The target is the bacterial protein NrdI.

Target sequence: MIHIYYDSKTGNVQRFMDKLTQITGWHGHKITEDLEVTEPGHLVTFTTNFGQVPEQTLLFMKRASAMINSVTSSGNRNWGRNFGLAADKIAADFDIPLAFKFELSGTMEDINQFIDIIKNHNYDSERGSKKLDIA

Starting binder sequence: NPPPPTPEEAIESVYDVYRRSLGGRNPELMRKIMEAFGAQDDDKLNELFAESNKLISEEELEAVQRAMEKVVEAYQADPEAFLEELRRFQ

Modelled complex:
């Protein structure tokens, strides 16, 4: 079973997660202050405050990062090279892979790409993660 | 390396790119974008960006992207000064 922990303010990430879970049956966990992380999983967040990590996402990662195996961010291409910058910041600050970036709530193509990336990453974590991330 | 843009320079850059791209063609959309930008209404801004991107050229979008990159640089250099200037722009 694949677990996705997500933060959403505007509904973009929520709509992405609604589509994703309907297709995959994966478990989505909306981040709250009190959410306990009992299963390893992946983070999906958004970029806000002019290229910043949302505060709730940052607080979640500070307490749960050991259980989080990748980060994905929603963003908007109008921000140029800073598109999805929250994912870059979290990947660097917590030393986890950046998995994906998608615009707004994502297209079906984005959903399919995300599924492929997470399946391969989760596969690598179970069998080959030592080969890739034990550097 | 040049110093980061000032908040005023960055905010004016956003105003200028949308004035040039939308000011004559869709002044209402320009006003809505600048209002949402000033209010930090990320939801509304994302909606309006999608609408704008249907109307503007690829070259105009590249100019928007460069203006937004200046915004991020100015904000990261001094968030309080940026937000203070943003409030004055409103």
């Amino acid at each position: 079973m694949i677990h996705i922990y997500y933060d959403s303010k505007t509904g973009n990430v929520q709509r992405f997660m609604d589509k994703l879970t309907q297709i995959t049956g994966w478990h989505g966990h909306k981040i709250t202050e009190d959410l306990e992380v009992t299963e390893p999983g992946h983070l999906v967040t958004f970029t806000t405050n002019f290229g910043q990590v949302p505060e709730q996402t940052l607080l979640f990662m500070k307490r749960a990062s050991a259980m989080i195996n990748s980060v994905t961010s929603s963003g908007n291409r109008n921000w140029g090279r800073n598109f999805g910058l929250a994912a870059d910041k979290i990947a660097a600050d917590f030393d986890i892979p950046l998995a994906f970036k998608f615009e707004l709530s994502g297209t079906m193509e984005d959903i399919n790409q995300f599924i492929d990336i997470i399946k391969n990453h989760n596969y690598d974590s179970e069998r080959g993660s030592k080969k890739l991330d034990i550097a | 390396n040049p110093p980061p843009p000032t908040p005023e320079e960055a905010i004016e850059s956003v105003y200028d790119v949308y004035r040039r791209s939308l000011g004559g063609r869709n002044p209402e959309l320009m006003r809505k974008i600048m209002e949402a930008f000033g209010a930090q209404d990320d939801d509304k801004l994302n909606e309006l960006f999608a609408e704008s991107n249907k109307l503007i050229s690829e070259e105009e979008l590249e100019a928007v992207q460069r203006a937004m990159e200046k915004v991020v640089e100015a904000y990261q250099a001094d968030p309080e000064a940026f937000l203070e200037e943003l409030r004055r722009f409103q």

All structures and changes in binding described here are computational predictions, and none has been confirmed by measurement.

## Round 1: A50R

The binder's A50, in helix 3, has no lasting contact with the target. Predicted binding after A50R is about the same, so the starting design remains the running best. The arginine only grazes the target's L104, apparently too lightly to matter.

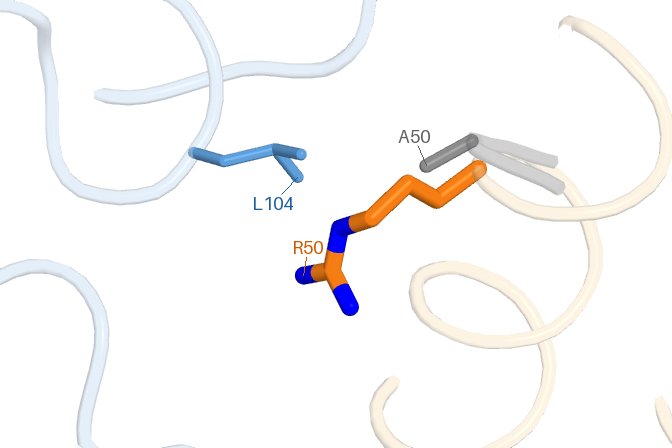
A50R beside target L104, with the old side chain in gray, the new one in orange and the target in blue. The close-ups each come from a single predicted structure, whose polar contacts are dashed; some don't hold up in repeat predictions, and the text doesn't count them.

## Round 2: L61I, Q76L and F82R

In helix 4, the binder's L61 brushes target R77 and N78, and its Q76 brushes target G51, Q52, L85 and K89. Its F82, in helix 5, rests against target F50. In the triple variant, the binder's modelled hold is far weaker, and the replacements are dropped.

The binder shifts on the target. Its L76 settles against target L85 and L132, while its I61 and R82 find no steady partner. Placing a charge in the nonpolar cluster around target F50 may be costly, but the three effects cannot be separated.

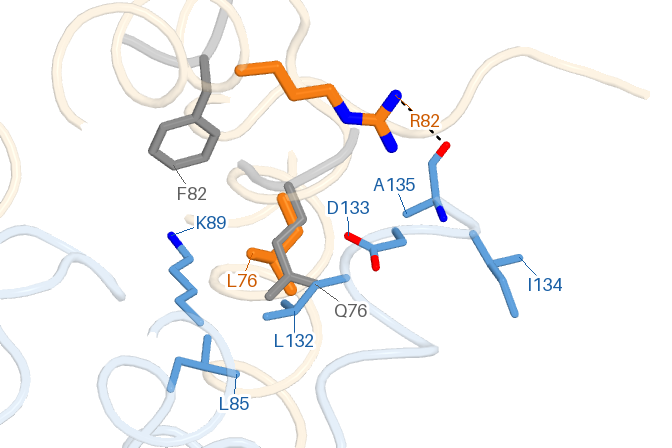
Q76L and F82R, with the old binder laid onto the new pose, near target L85, K89 and L132.

## Round 3: F82L

The binder's F82, which lies against target F50, now changes alone. Following F82L, the target is expected to be bound about as well as by the running best, which stays. Leucine loses the contact with F50, as does the binder's F37. The ring at 82 thus seems dispensable, and its loss alone is unlikely to explain round 2.

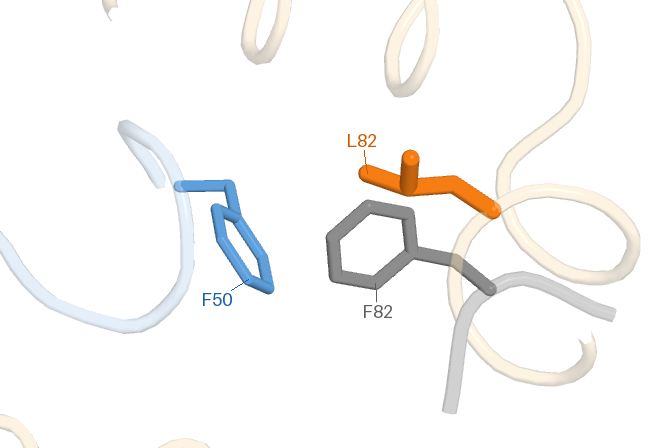
F82L beside target F50.

## Round 4: F37L

The binder's F37 meets target F50 from helix 2. Versus the running best, F37L is predicted to bind better, and it is carried forward. Leucine keeps the contact, and the binder's V72 now reaches F50 too. The smaller side chain may let the target's ring sit more snugly among its nonpolar neighbours.

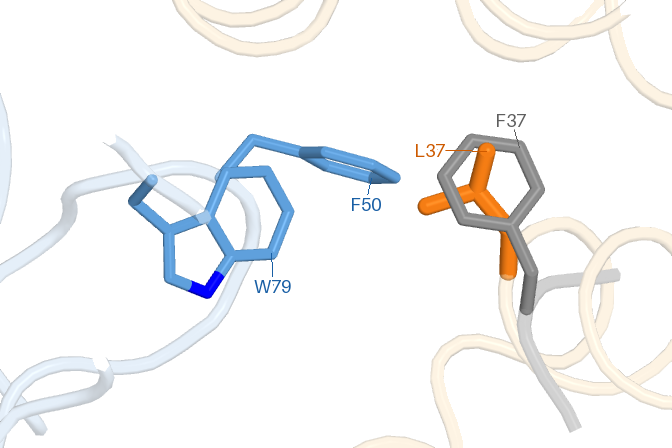
F37L with target F50 and W79.

## Round 5: N46L

In helix 3, the binder's N46 hydrogen-bonds to target N76 and lies against target L104. Computed binding after N46L is weaker, so asparagine stays. Leucine touches target T10 and L104, but its side chain cannot bond to N76, and a salt bridge from binder E73 to target R81 also goes. Nonpolar contact seems a poor substitute for a polar partner here.

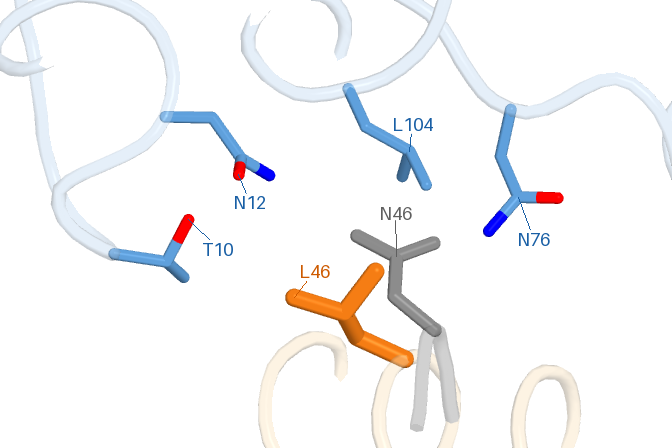
N46L among target T10, N12, N76 and L104.

## Round 6: D42E

The binder's D42, in helix 3, sits against target T48. In the D42E variant, the predicted hold on the target is weaker, and the replacement is set aside.

Glutamate reaches target W79 and bonds to the backbone of target N49 and F50. However, the binder's N46 trades its side-chain bond to target N76 for a backbone one and leaves target L104, while binder V72 leaves F50. The charge is unchanged, so the extra length probably unsettles the surrounding fit.

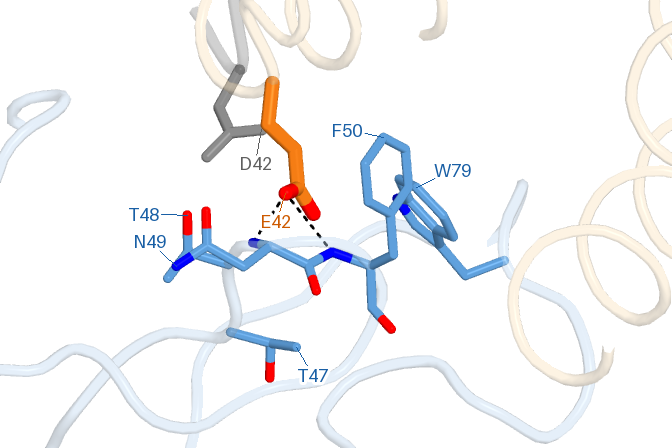
D42E with target T48, N49, F50 and W79.

## Round 7: V64A

The binder's V64, in helix 4, makes only glancing contact with target N78. Following V64A, the target is expected to be bound worse than by the running best, so valine stays. Alanine still grazes N78, leaving the local contacts with little to explain. The cost may be indirect, since the binder's N46 and V72 lose the same contacts as in round 6.

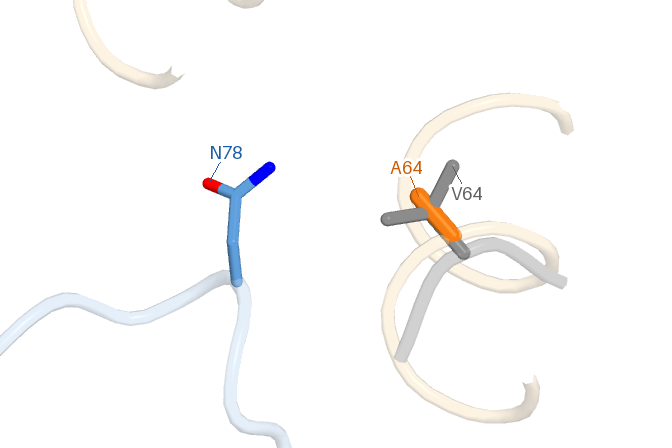
V64A beside target N78.

## Round 8: Q65R

From helix 4, the binder's Q65 hydrogen-bonds to the backbone of target R77 and touches target N78 and G80. Versus the running best, Q65R binds better in the prediction and is adopted. Arginine preserves these contacts and also lies along R77 itself. Its length plausibly lets it cover more surface while still donating the hydrogen bond.

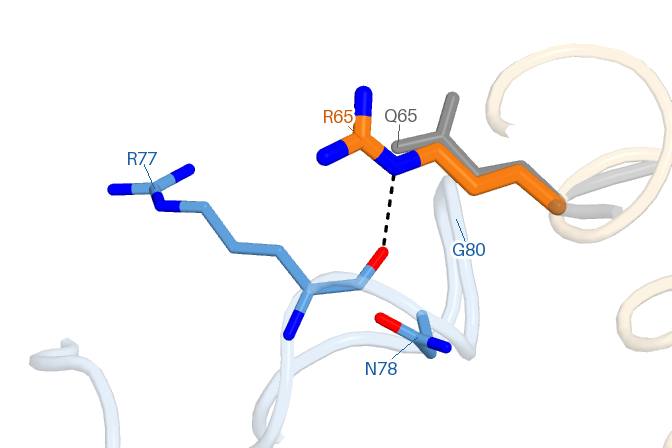
Q65R with target R77, N78 and G80.

## Round 9: R65K

The binder's new R65 spans target R77, N78 and G80. Predicted binding after R65K is far weaker, and arginine is retained. Lysine touches N78 and G80 but loses both the bond and the packing at R77, and binder N46 leaves target L104. Positive charge alone seems insufficient: arginine and glutamine both end in flat hydrogen-bonding groups, which may suit this backbone better than lysine's amine.

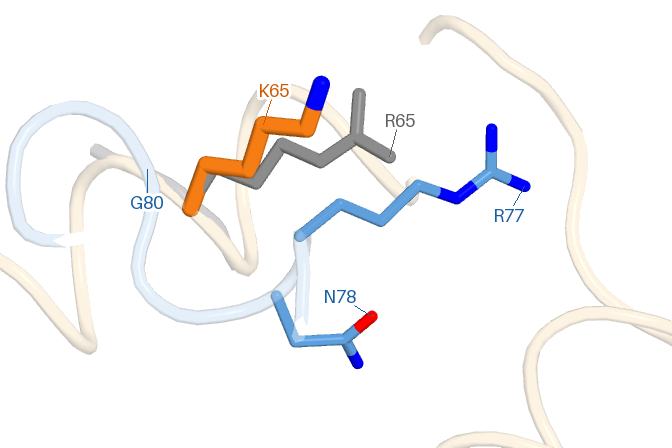
R65K with target R77, N78 and G80.

## Round 10: L37F, D42E and Y75N

The binder's L37 touches target F50, its D42 touches target T48 and N49 and bonds to the latter's backbone, and its Y75, in helix 4, covers target F50 and Q52. With all three replaced, the modelled hold is far weaker, and none is kept.

Binder F37 still meets F50, and binder E42 and N75 bond to the backbone of that target loop, but the tyrosine's packing is gone and binder V72 leaves F50. Both F37 and E42 are disfavored in earlier single comparisons and may contribute here; the share of N75 is unknown.

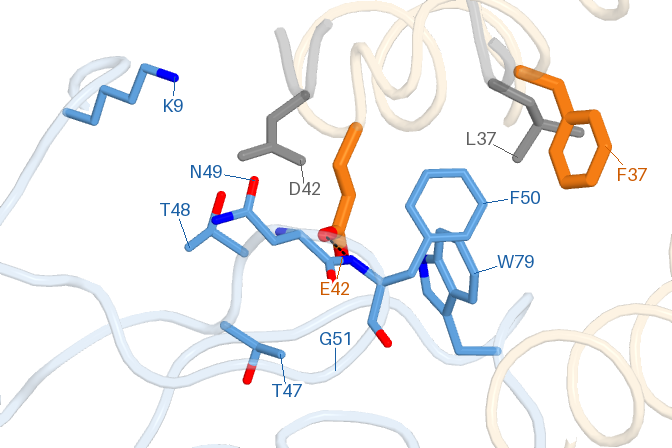
D42E and L37F near target K9, T48, N49, F50 and W79.

## Round 11: Y75R

This replacement removes only the binder's tyrosine over target F50 and Q52. Following Y75R, the target is predicted to be bound about as well as by the running best, which is unchanged. Arginine still lies against F50 and hydrogen-bonds to the side chain and backbone of target N49, while binder V72 and F82 lose touch with F50. Polar gains may roughly balance lost packing.

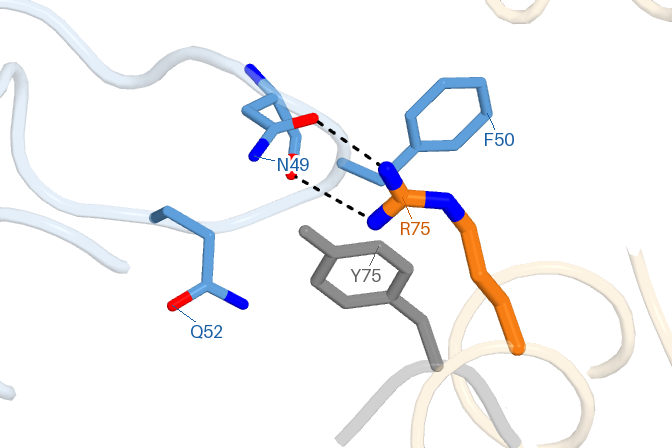
Y75R with target N49, F50 and Q52.

## Round 12: R66Y

The binder's R66, in helix 4, just skims target G80. Versus the running best, R66Y is computed to bind worse and is discarded. Tyrosine makes no lasting contact with the target, and so small a change in contacts does not explain the result.

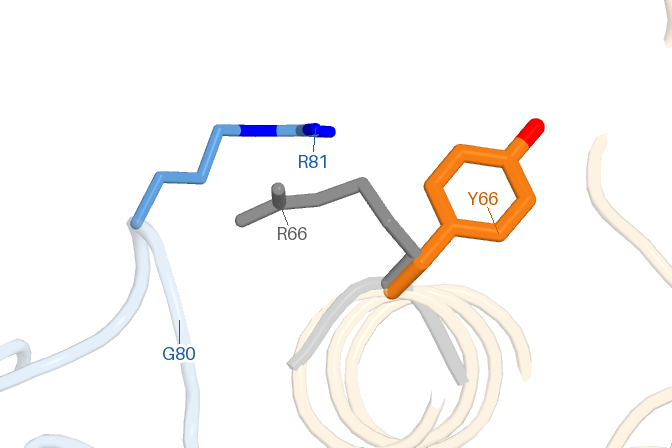
R66Y near target G80 and R81.

## Round 13: D43A, N46D and E73D

In helix 3, the binder's D43 rests on target T10, and its N46 engages target N76 and L104. Its E73, in helix 4, lightly touches target R81. Predicted binding after the three replacements is stronger, and the variant becomes the running best.

Binder A43 and D46 keep their predecessors' contacts, binder D73 forms a salt bridge with R81, and binder Q76 gains a hydrogen bond to target K89. Better polar pairing along helix 4 is a plausible reason, though no single replacement can take the credit.

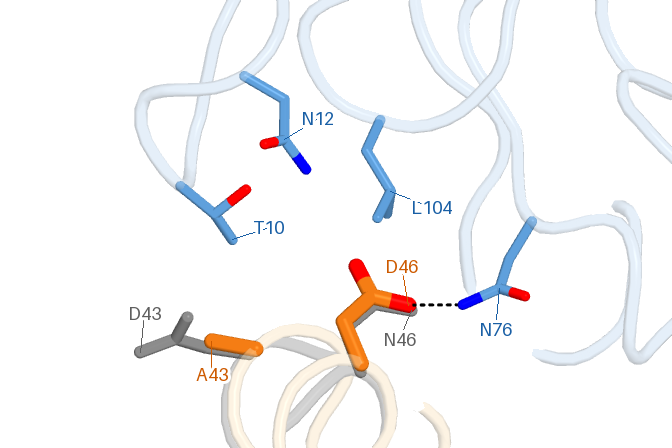
N46D and D43A among target T10, N12, N76 and L104.

## Round 14: V72E

The binder's V72, in helix 4, nestles against target F50, W79 and N82. In the V72E variant, the computed hold is weaker, so valine stays. Glutamate keeps these neighbours and adds a hydrogen bond to N82. That gain probably fails to repay the cost of stripping water from a carboxylate beside aromatic rings.

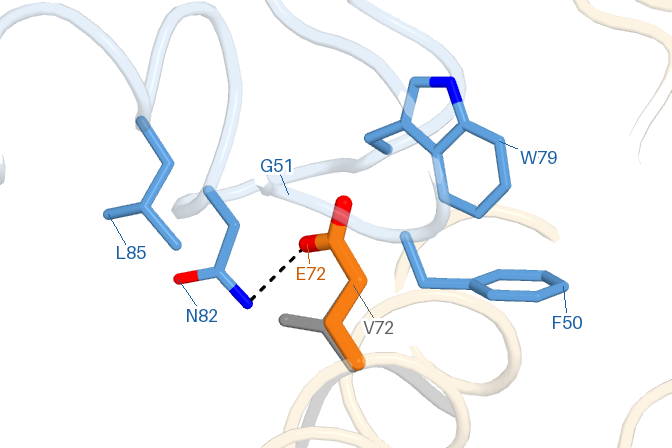
V72E with target F50, W79, N82 and L85.

## Round 15: L61R

The binder's L61 lies just within reach of target N78. Following L61R, the target is expected to be bound about as well as by the running best, and leucine is kept. Arginine finds no steady partner, which suggests a peripheral position. Binder R65 also loses its contacts with target R77 at no evident cost, so those contacts may be only part of its advantage.

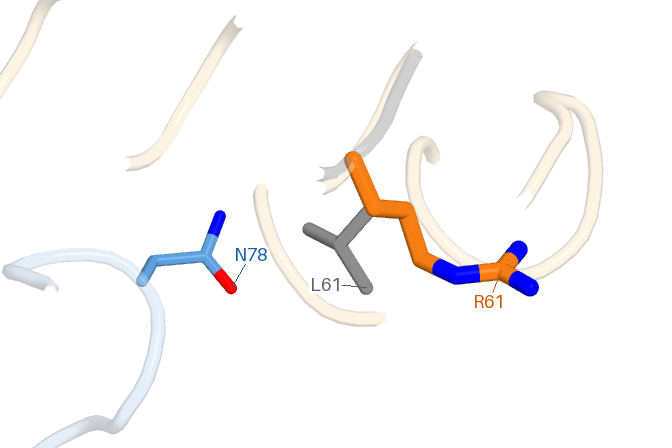
L61R near target N78.

## Round 16: R65Q

The binder's R65, bonded to the backbone of target R77 and lying across target R77, N78 and G80, returns to glutamine. Versus the running best, R65Q is predicted to bind worse and is not adopted. Glutamine keeps the bond but loses the packing against R77, while binder D42 moves its hydrogen bonding from target T48 to N49. The result mirrors round 8 and again suggests that arginine's reach helps.

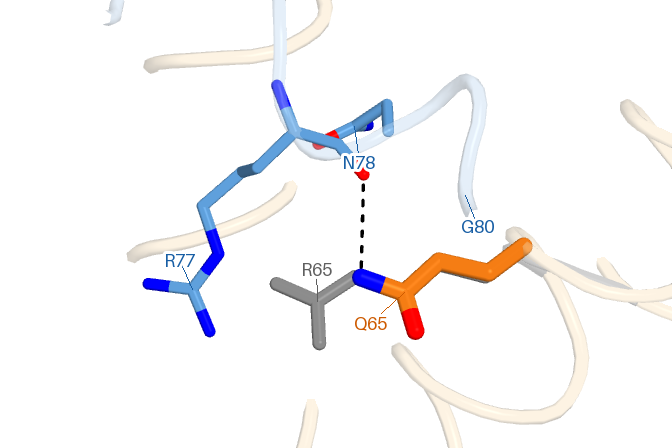
R65Q with target R77, N78 and G80.

## Round 17: L37F, F49W and R65Q

The binder's L37 touches target F50, its F49 in helix 3 rests on target N78 and W79, and its R65 spans target R77, N78 and G80. Modelled binding after these replacements is about the same, and the running best stands.

Binder F37 keeps the contact with F50, binder Q65 loses packing against R77, and binder W49 extends to target N76. Since F37 and Q65 are each disfavored alone, tryptophan may be compensating, but no variant isolates it.

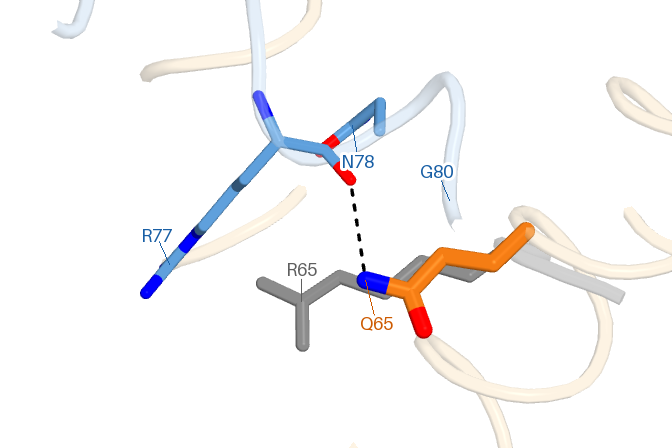
R65Q, one of this round's replacements, with target R77, N78 and G80.

## Round 18: F49L

Here the binder's F49, lying on target N78 and W79, changes alone. In the F49L variant, the predicted hold is weaker, and phenylalanine stays. Leucine keeps N78 but loses W79, and hydrogen bonds to target T48 and K89 disappear elsewhere. A broad aromatic side chain seems necessary to span both N78 and W79, as phenylalanine and tryptophan do.

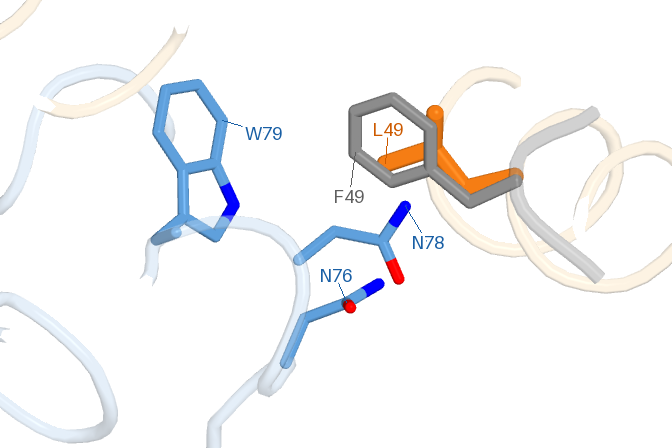
F49L with target N76, N78 and W79.

## The resulting design

The best design overall comes from round 13 and carries F37L, D43A, N46D, Q65R and E73D. It is predicted to bind far better than the starting design, and its interface is modelled with confidence.

Final binder sequence: NPPPPTPEEAIESVYDVYRRSLGGRNPELMRKIMEALGAQDDAKLDELFAESNKLISEEELEAVRRAMEKVVDAYQADPEAFLEELRRFQ

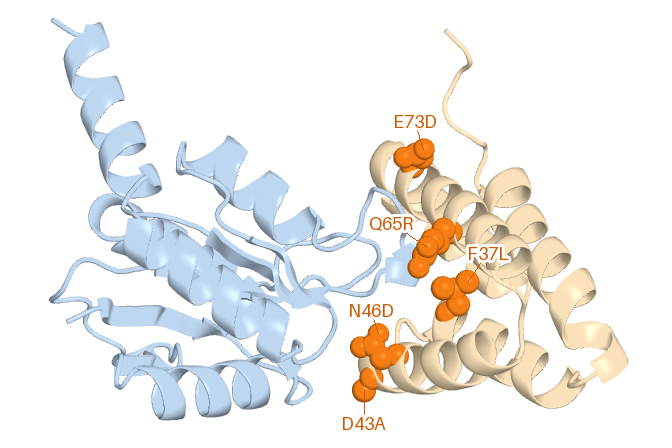
The final complex, with the target in pale blue, the binder in pale orange and the side chains that differ from the start as orange spheres.

## What NrdI asks of a binder

The predictions favor a largely nonpolar cradle for the target's F50, formed by binder L37, V71, V72, Y75, F82 and L86, with Q40 alongside. Leucine is preferred to phenylalanine at 37, and valine to glutamate at 72. Position 82 tolerates leucine, and 75 tolerates arginine.

Against the target's stretch from N76 to R81, they favor a hydrogen-bonding side chain at binder position 46, an aromatic ring at 49 and arginine at 65. Binder N53, M68 and E69 also engage this stretch, though alternatives are untested. Aspartate is preferred at 42, facing target T48, and binder A43, D46 and D73 are favored as a set.

The predictions argue against glutamate at binder positions 42 or 72, leucine at 46 or 49, and especially lysine at 65. They also favor keeping the binder's V64 and R66, despite their faint contacts. Added hydrogen bonds do not ensure better predicted binding to this target, particularly when they disturb neighbouring contacts or bring a charge between its aromatic rings.